Biochemist: An arginine juts from a helix at this site, among hydrophobic side chains. The target is a HEAT repeat domain-containing protein from Neisseriaceae, and the binder is a nanobody, numbered sequentially along its chain.

Target: MTDKSKTEKLISSDDKQSVIDGILDMVFNSKAYEVPWISEKLMELSKNKDLDIAGLSLTCFGHLARLHSNIGDYDKVIPLLHSKQDDPELQGRAEDALEDISLFLSENH

Starting design: QLQLVESGGGLVQAGGSMRLSCAASRNIDNYDMGWHRQAPGKQRELVAKIIFEVTDYADSVKGRFTISRDNTKNTVYLQMNSLKVEDTAVYYCAAENLVTGEGYWGQGTQVTVSS

The two are predicted to dock like this:
């Protein structure tokens, strides 16, 4: 991510666009060693009442898998994604993430 | 809401090169952009995708095809080199809004590789 302190302020903002910008920066400008921290922030953001923020946070686990072959704490992330498959508003986002994870986290390499 | 128009397809000899273009009707900065193809009697398959500067390719095209984007022109490209007869297909541009998850498809452009 470009600047961790700036990213933390963005994702904690009351402004929807600031939160989205923060999520996109922390994921798509991520370094491999940052994945555990990013993964924890995505899990927190997936509970956001805004469906775009929550949905983006879920699909970003798929992007982490693509970028780093690593989604952080697998034993927490996978149950979280499965729990969203019963949510009619978020199920598609969770399914997209699970597909990417299956494709890019092959064989636990 | 987002329109995608492919161009650049046609007939090419095996071993030749071709460049496809996909023009978007609006800004594509926050879109996952990609190329898919569908050969006769086959399912549509992913060829290449690009999110910001990150690219990914189907194994069958790695080292031969290159996806790129010019956000100032709202355009995505597919450079296809060392073309093979099995690359013959209709090529589709696809876009997915990273924020909303909404997806869009172009109408496709035919690529025919003759031996």
């Amino acid at each position: 991510m470009t600047d961790k302190s700036k990213t933390e302020k963005l994702i904690s903002s009351d402004d929807k666009q600031s939160v989205i910008d923060g999520i996109l920066d922390m994921v798509f400008n991520s370094k491999a060693y940052e994945v555990p921290w990013i993964s924890e922030k995505l899990m927190e953001l997936s509970k956001n009442k805004d469906l775009d923020i929550a949905g983006l946070s879920l699909t970003c686990f798929g992007h982490l898998a693509r970028l780093h072959s690593n989604i952080g704490d697998y034993d927490k992330v996978i149950p979280l994604l499965h729990s969203k498959q019963d949510d009619p508003e978020l199920q598609g986002r969770a399914e997209d993430a699970l597909e990417d994870i299956s494709l890019f986290l092959s064989e636990n390499h | 809401q987002l329109q995608l128009v492919e161009s650049g397809g046609g007939l090419v000899q095996a071993g030749g090169s071709m460049r496809l273009s996909c023009a978007a009707s609006r800004n594509i900065d926050n879109y996952d952009m990609g190329w898919h193809r569908q050969a006769p009697g086959k399912q549509r398959e992913l060829v290449a995708k690009i999110i910001f500067e990150v690219t990914d390719y189907a194994d069958s095209v790695k080292g031969r095809f290159t996806i790129s984007r010019d956000n100032t022109k709202n355009t995505v490209y597919l450079q296809m080199n060392s073309l093979k007869v099995e690359d013959t297909a209709v090529y589709y541009c696809a876009a997915e809004n990273l924020v909303t998850g909404e997806g869009y498809w172009g109408q496709g452009t035919q690529v025919t590789v003759s031996s």

How do they meet?

Structural biologist: The binder's CDR2 lies against that arginine, the target's R66, and against target F28, L67 and F104. CDR3 reaches target I20, D52 and R93. All structures and binding effects here are computed, and it would take experiments to confirm them.

Biochemist: What happens in the first trial, I50P in CDR2?

Structural biologist: Predicted affinity falls sharply. Binder I50 has no consistent contact with the target, yet the proline variant cannot be placed reliably. Proline lacks an amide hydrogen and restricts the backbone, so it may distort the segment that presents the neighboring contact residues.

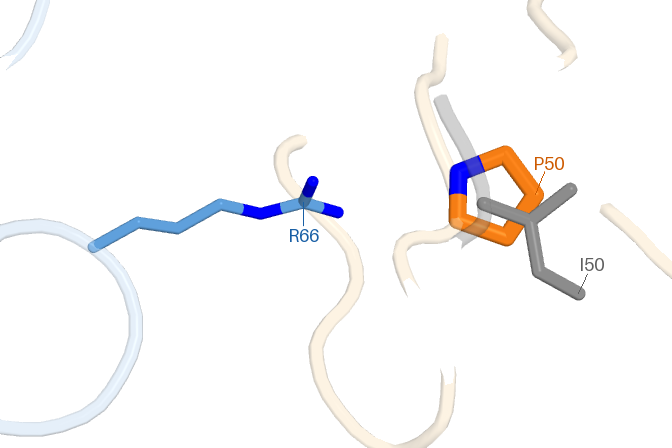
I50P overlaid on the earlier pose near target R66, with the old side chain gray, the new one orange and the target blue. In every panel, a dashed line is a polar contact in that particular model; some don't hold up in repeat predictions, and the text doesn't count them.

Biochemist: And V99H, in CDR3?

Structural biologist: It is predicted to be severely damaging. The valine rests against target I20 and D52, with a backbone hydrogen bond to target R93. With histidine, no dependable binding arrangement emerges, so perhaps this spot cannot accommodate a larger, polar ring.

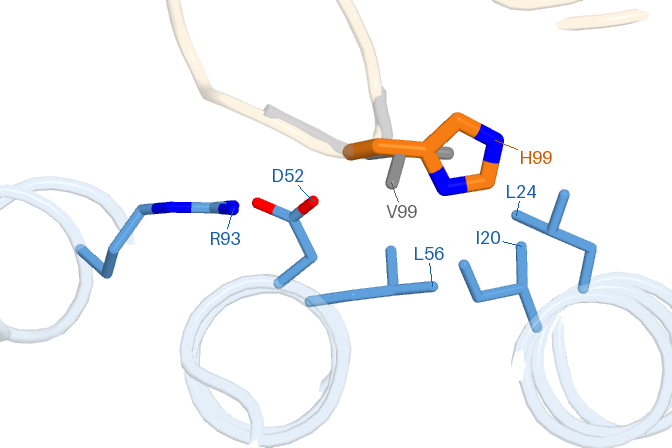
V99H overlaid on the earlier pose, with target I20, L24, D52, L56 and R93.

Biochemist: What about G101M, further along that loop?

Structural biologist: It is predicted to be tolerated, with no real gain. Glycine only grazes target R93, whereas methionine lies against both R93 and target T59. An unfavorable approach between binder E96 and target D96 also disappears. Extra contact need not mean a better design, and the glycine stays.

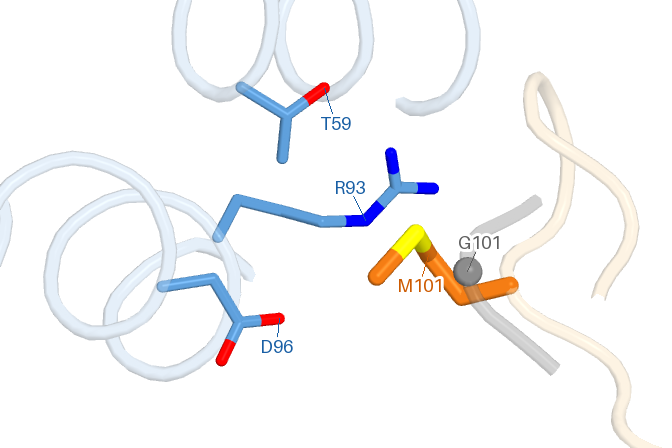
G101M beside target T59, R93 and D96.

Biochemist: How does V99R fare?

Structural biologist: Predicted affinity falls steeply. Where valine fits against target I20 and D52, arginine leaves the binder's placement uncertain. Although acidic target residues are nearby, a long, charged side chain seems as ill suited here as histidine.

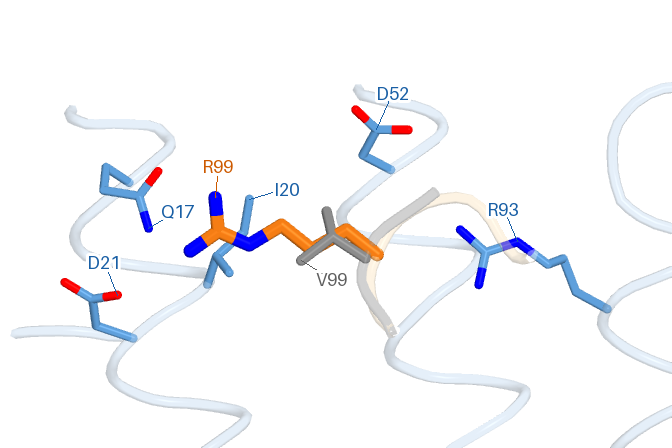
V99R superimposed on the earlier pose, with target Q17, I20, D21, D52 and R93.

Biochemist: What does N30R do in CDR1?

Structural biologist: Predicted affinity rises. Asparagine merely brushes target L24, while arginine lies along it and forms a salt bridge with target D21. Its long aliphatic stem and positive tip plausibly suit that pairing of leucine and acid. Binder D56 also gains contact with target R66. This variant becomes the working design.

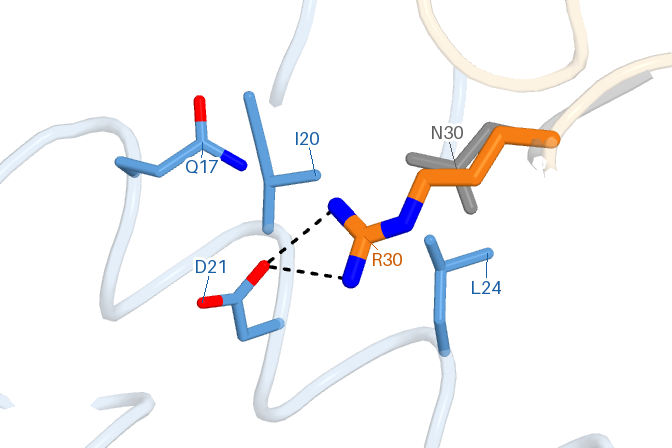
N30R with target Q17, I20, D21 and L24.

Biochemist: And adding V54F, in CDR2?

Structural biologist: That mutation is predicted to be advantageous. Valine touches target L67 and makes a backbone hydrogen bond to target R66. Phenylalanine gives up that bond but spans target F28 and L67, probably burying more hydrophobic surface. The working design is now N30R/V54F.

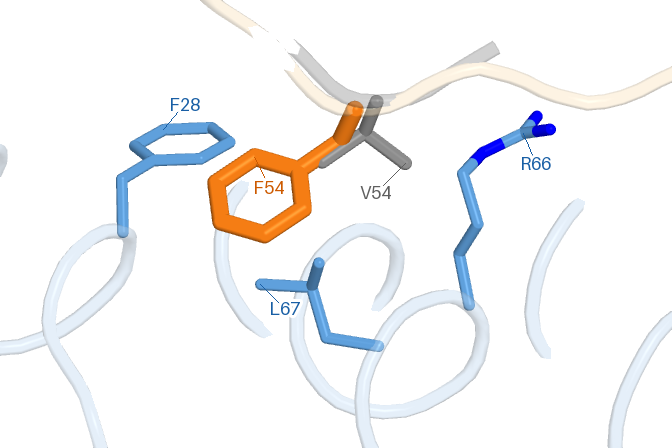
V54F with target F28, R66 and L67.

Biochemist: What about F54R at the same position?

Structural biologist: Predicted affinity falls a long way. Arginine still touches target L67 and hydrogen bonds to the backbone of target R66, but the contact with target F28 is gone. A polar bond apparently cannot replace the ring's packing, so phenylalanine stays.

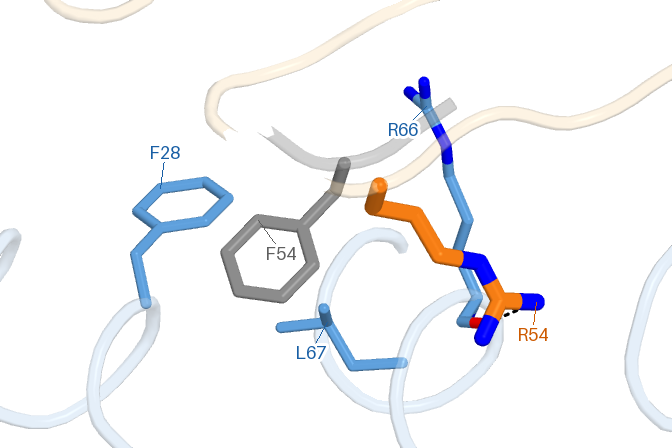
F54R beside target F28, R66 and L67.

Biochemist: How does D56Y, also in CDR2, turn out?

Structural biologist: It is predicted to be highly damaging. In the working design, binder D56 touches target R66 and F104 and forms a salt bridge with that arginine. Tyrosine lies against target L103 and F104 and leaves R66. Losing the charge pair likely costs more than the added packing returns.

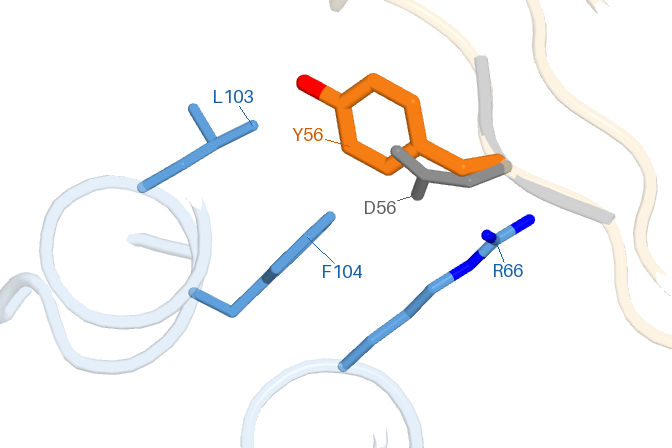
D56Y with target R66, L103 and F104.

Biochemist: Back in CDR3, what comes of G101E?

Structural biologist: A large fall in predicted affinity. Unlike glycine, glutamate settles against target T59 and R93 and forms a salt bridge with the latter, but it also approaches the negative target D96. Binder T100 loses its backbone hydrogen bond to R93. Those costs may outweigh both the bridge and the relief of binder E96 no longer sitting near D96.

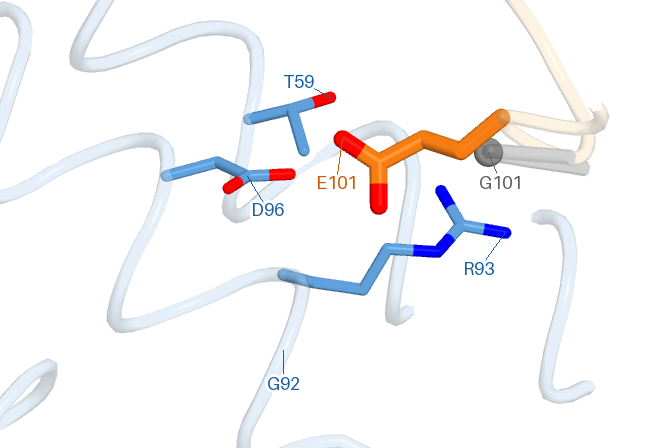
G101E among target T59, G92, R93 and D96.

Biochemist: And L98I, in the same loop?

Structural biologist: Predicted affinity falls. Leucine lightly touches target L56, T59, H63 and R93. Isoleucine meets target L24 instead, and binder K49 gains a salt bridge with target D100. These contacts do not readily explain the decline.

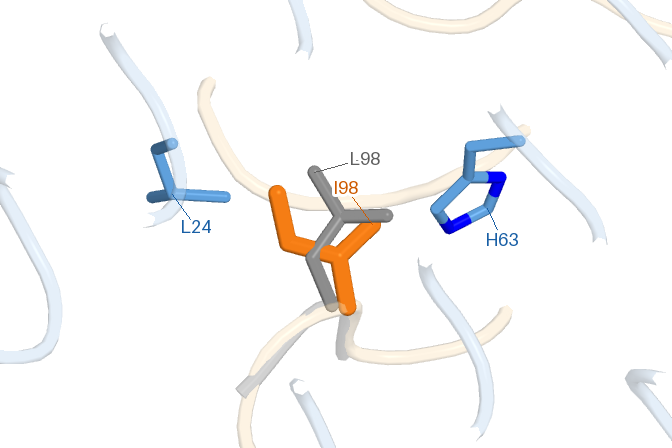
L98I with target L24 and H63.

Biochemist: What is the result for F54I?

Structural biologist: It is predicted to be damaging. Isoleucine keeps the contact with target L67 but misses target F28, as valine and arginine do. Hydrophobic character alone seems insufficient here without the reach of the aromatic ring.

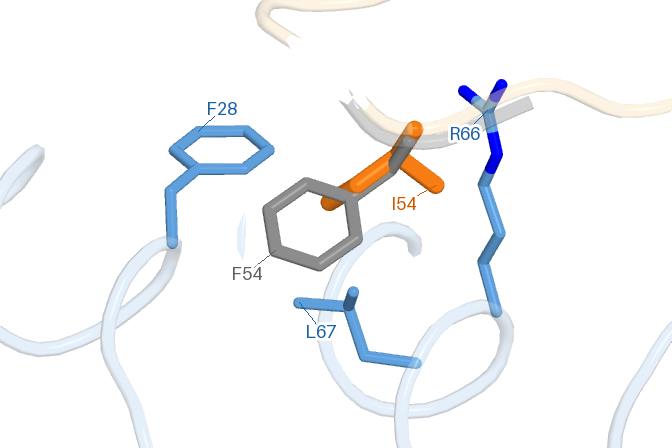
F54I near target F28, R66 and L67.

Biochemist: What happens with K49D, in CDR2?

Structural biologist: Predicted affinity rises. Lysine holds a positive charge close to target R66, and aspartate turns that likely repulsion into a salt bridge. The neighbors adjust: binder F54 gains a backbone hydrogen bond to R66, while binder D56 loses its own bridge to it. The working design becomes N30R/K49D/V54F.

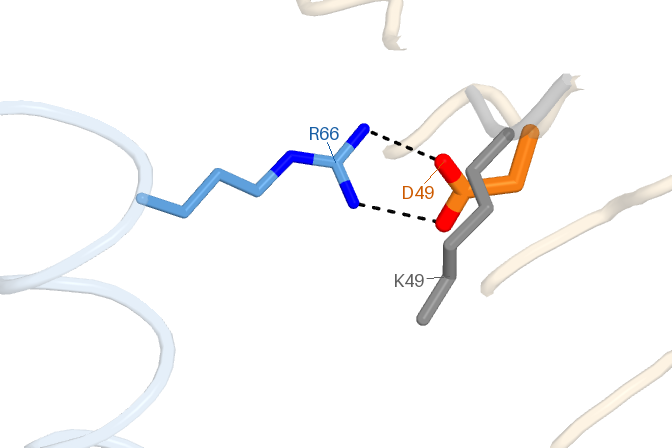
K49D beside target R66.

Biochemist: And F52W, in that same loop?

Structural biologist: It is predicted to be strongly damaging. Binder F52 sits against target F28, and tryptophan keeps that contact while adding target L24. The contacts offer no clear reason, though the bigger ring system may fit less comfortably.

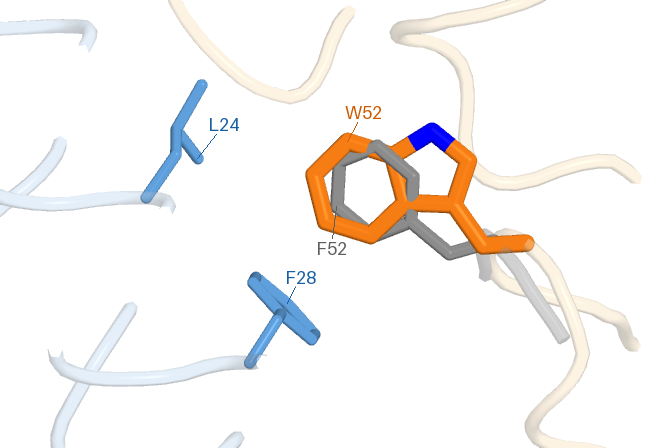
F52W with target L24 and F28.

Biochemist: How does D49Y compare with the working design?

Structural biologist: Its predicted affinity falls far below. Tyrosine touches target R66 and hydrogen bonds to it, but the salt bridge is lost. So are binder I51's contact with R66 and binder F54's backbone bond to it. Of lysine, tyrosine and aspartate, the small acid appears to complement this arginine best.

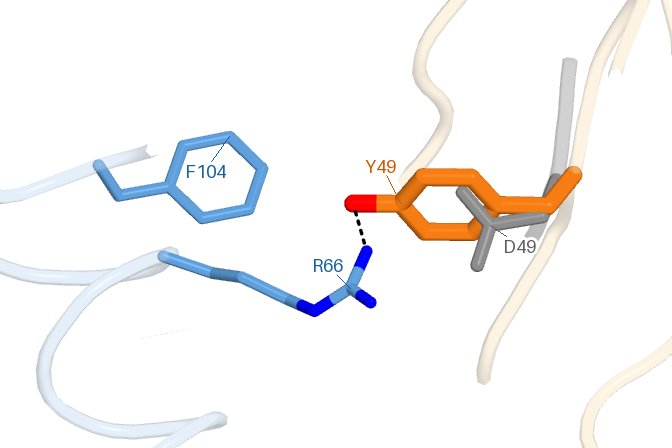
D49Y with target R66 and F104.

Biochemist: What does F52R do?

Structural biologist: Predicted affinity falls heavily. Arginine leaves target F28 for target L24. Binder I51 and F54 lose their respective packing and backbone bond with target R66, and binder D56 parts from target F104. Binder R30 gains hydrogen bonds to target Q17, and binder L98 meets L24, but these seem not to make up for a loosened CDR2.

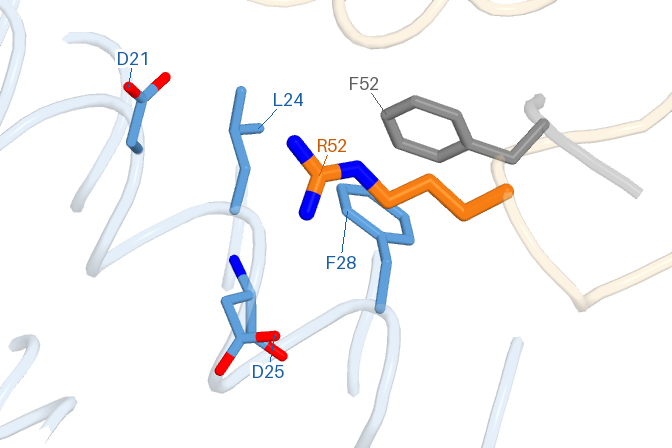
F52R among target D21, L24, D25 and F28.

Biochemist: And R30Y, in CDR1?

Structural biologist: This mutation is predicted to be damaging. Tyrosine preserves the contact with target L24 but cannot form the salt bridge with target D21. That suggests arginine's charge contributes something beyond its packing.

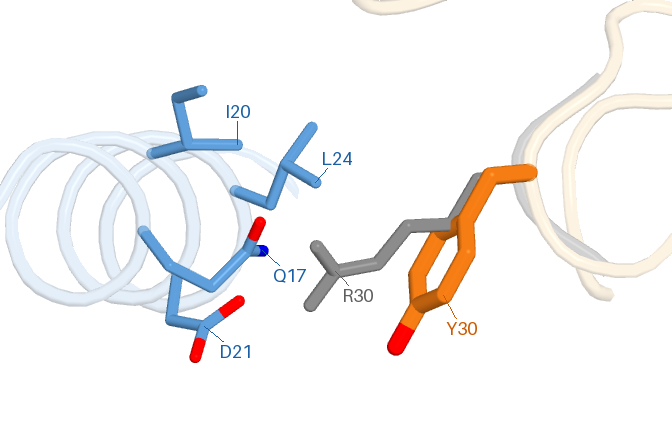
R30Y with target Q17, I20, D21 and L24.

Biochemist: What about F52L?

Structural biologist: Predicted affinity falls sharply. Leucine touches target F28 just as phenylalanine does, so the contact partner alone does not account for it. Taken with tryptophan and arginine, it hints that both the size and the flat shape of the phenyl ring matter.

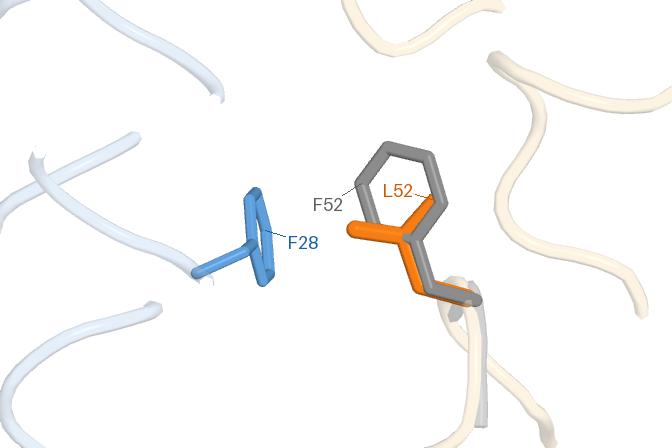
F52L beside target F28.

Biochemist: How does E96I fare in CDR3?

Structural biologist: It is predicted to be very damaging. Binder E96 sits near the like charge of target D96, and isoleucine makes no lasting target contact. Removing a repulsion might be expected to help, so the contacts leave this unexplained. The glutamate may support the loop's shape.

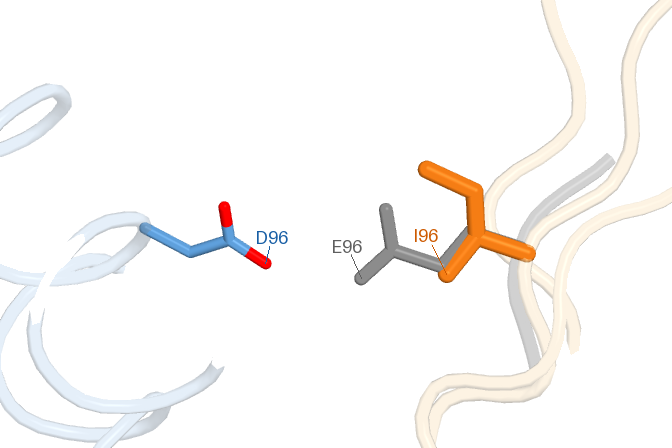
E96I near target D96.

Biochemist: And V99I?

Structural biologist: It is predicted to be tolerated, with essentially no change. Isoleucine keeps valine's contacts with target I20 and D52 and the backbone hydrogen bond to target R93. A compact, branched hydrophobic residue seems to suffice, and the working design retains valine.

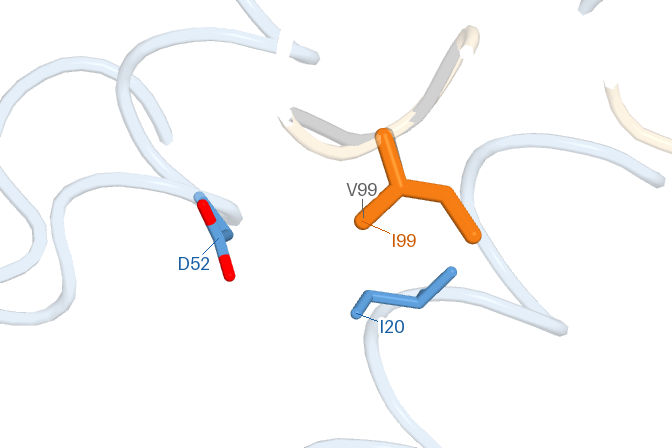
V99I with target I20 and D52.

Biochemist: Which design comes out best overall?

Structural biologist: N30R/K49D/V54F. Its predicted affinity is far above that of the starting design, and its interface is modelled with confidence.

Final design: QLQLVESGGGLVQAGGSMRLSCAASRNIDRYDMGWHRQAPGKQRELVADIIFEFTDYADSVKGRFTISRDNTKNTVYLQMNSLKVEDTAVYYCAAENLVTGEGYWGQGTQVTVSS

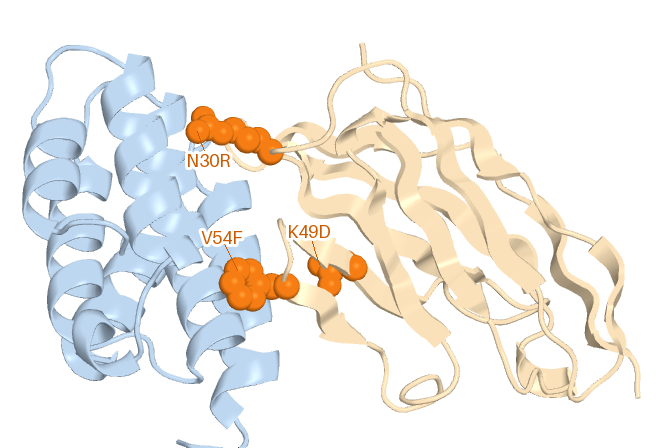
The whole final complex, with the target pale blue, the binder pale orange and the side chains of N30R/K49D/V54F as orange spheres.

Biochemist: So what does this target want from a binder?

Structural biologist: The predictions favor a hydrophobic center flanked by complementary charges. Binder I51, F52 and F54 gather around target F28, with F54 also reaching target L67. Phenylalanine is preferred at binder positions 52 and 54 over every alternative tried. On the flanks, aspartate at binder 49 pairs with target R66, and arginine at binder 30 pairs with target D21 while covering target L24. Binder 99 favors valine or isoleucine against target I20 and D52.

The predictions also favor keeping binder I50, D56, E96 and L98, though each is compared with only one substitute. On the binder, they argue against proline at 50, lysine or tyrosine at 49, large polar residues at 99, and glutamate at 101, where glycine and methionine do about equally well. A new contact or salt bridge is worth having only if its charge and shape also suit the surrounding residues.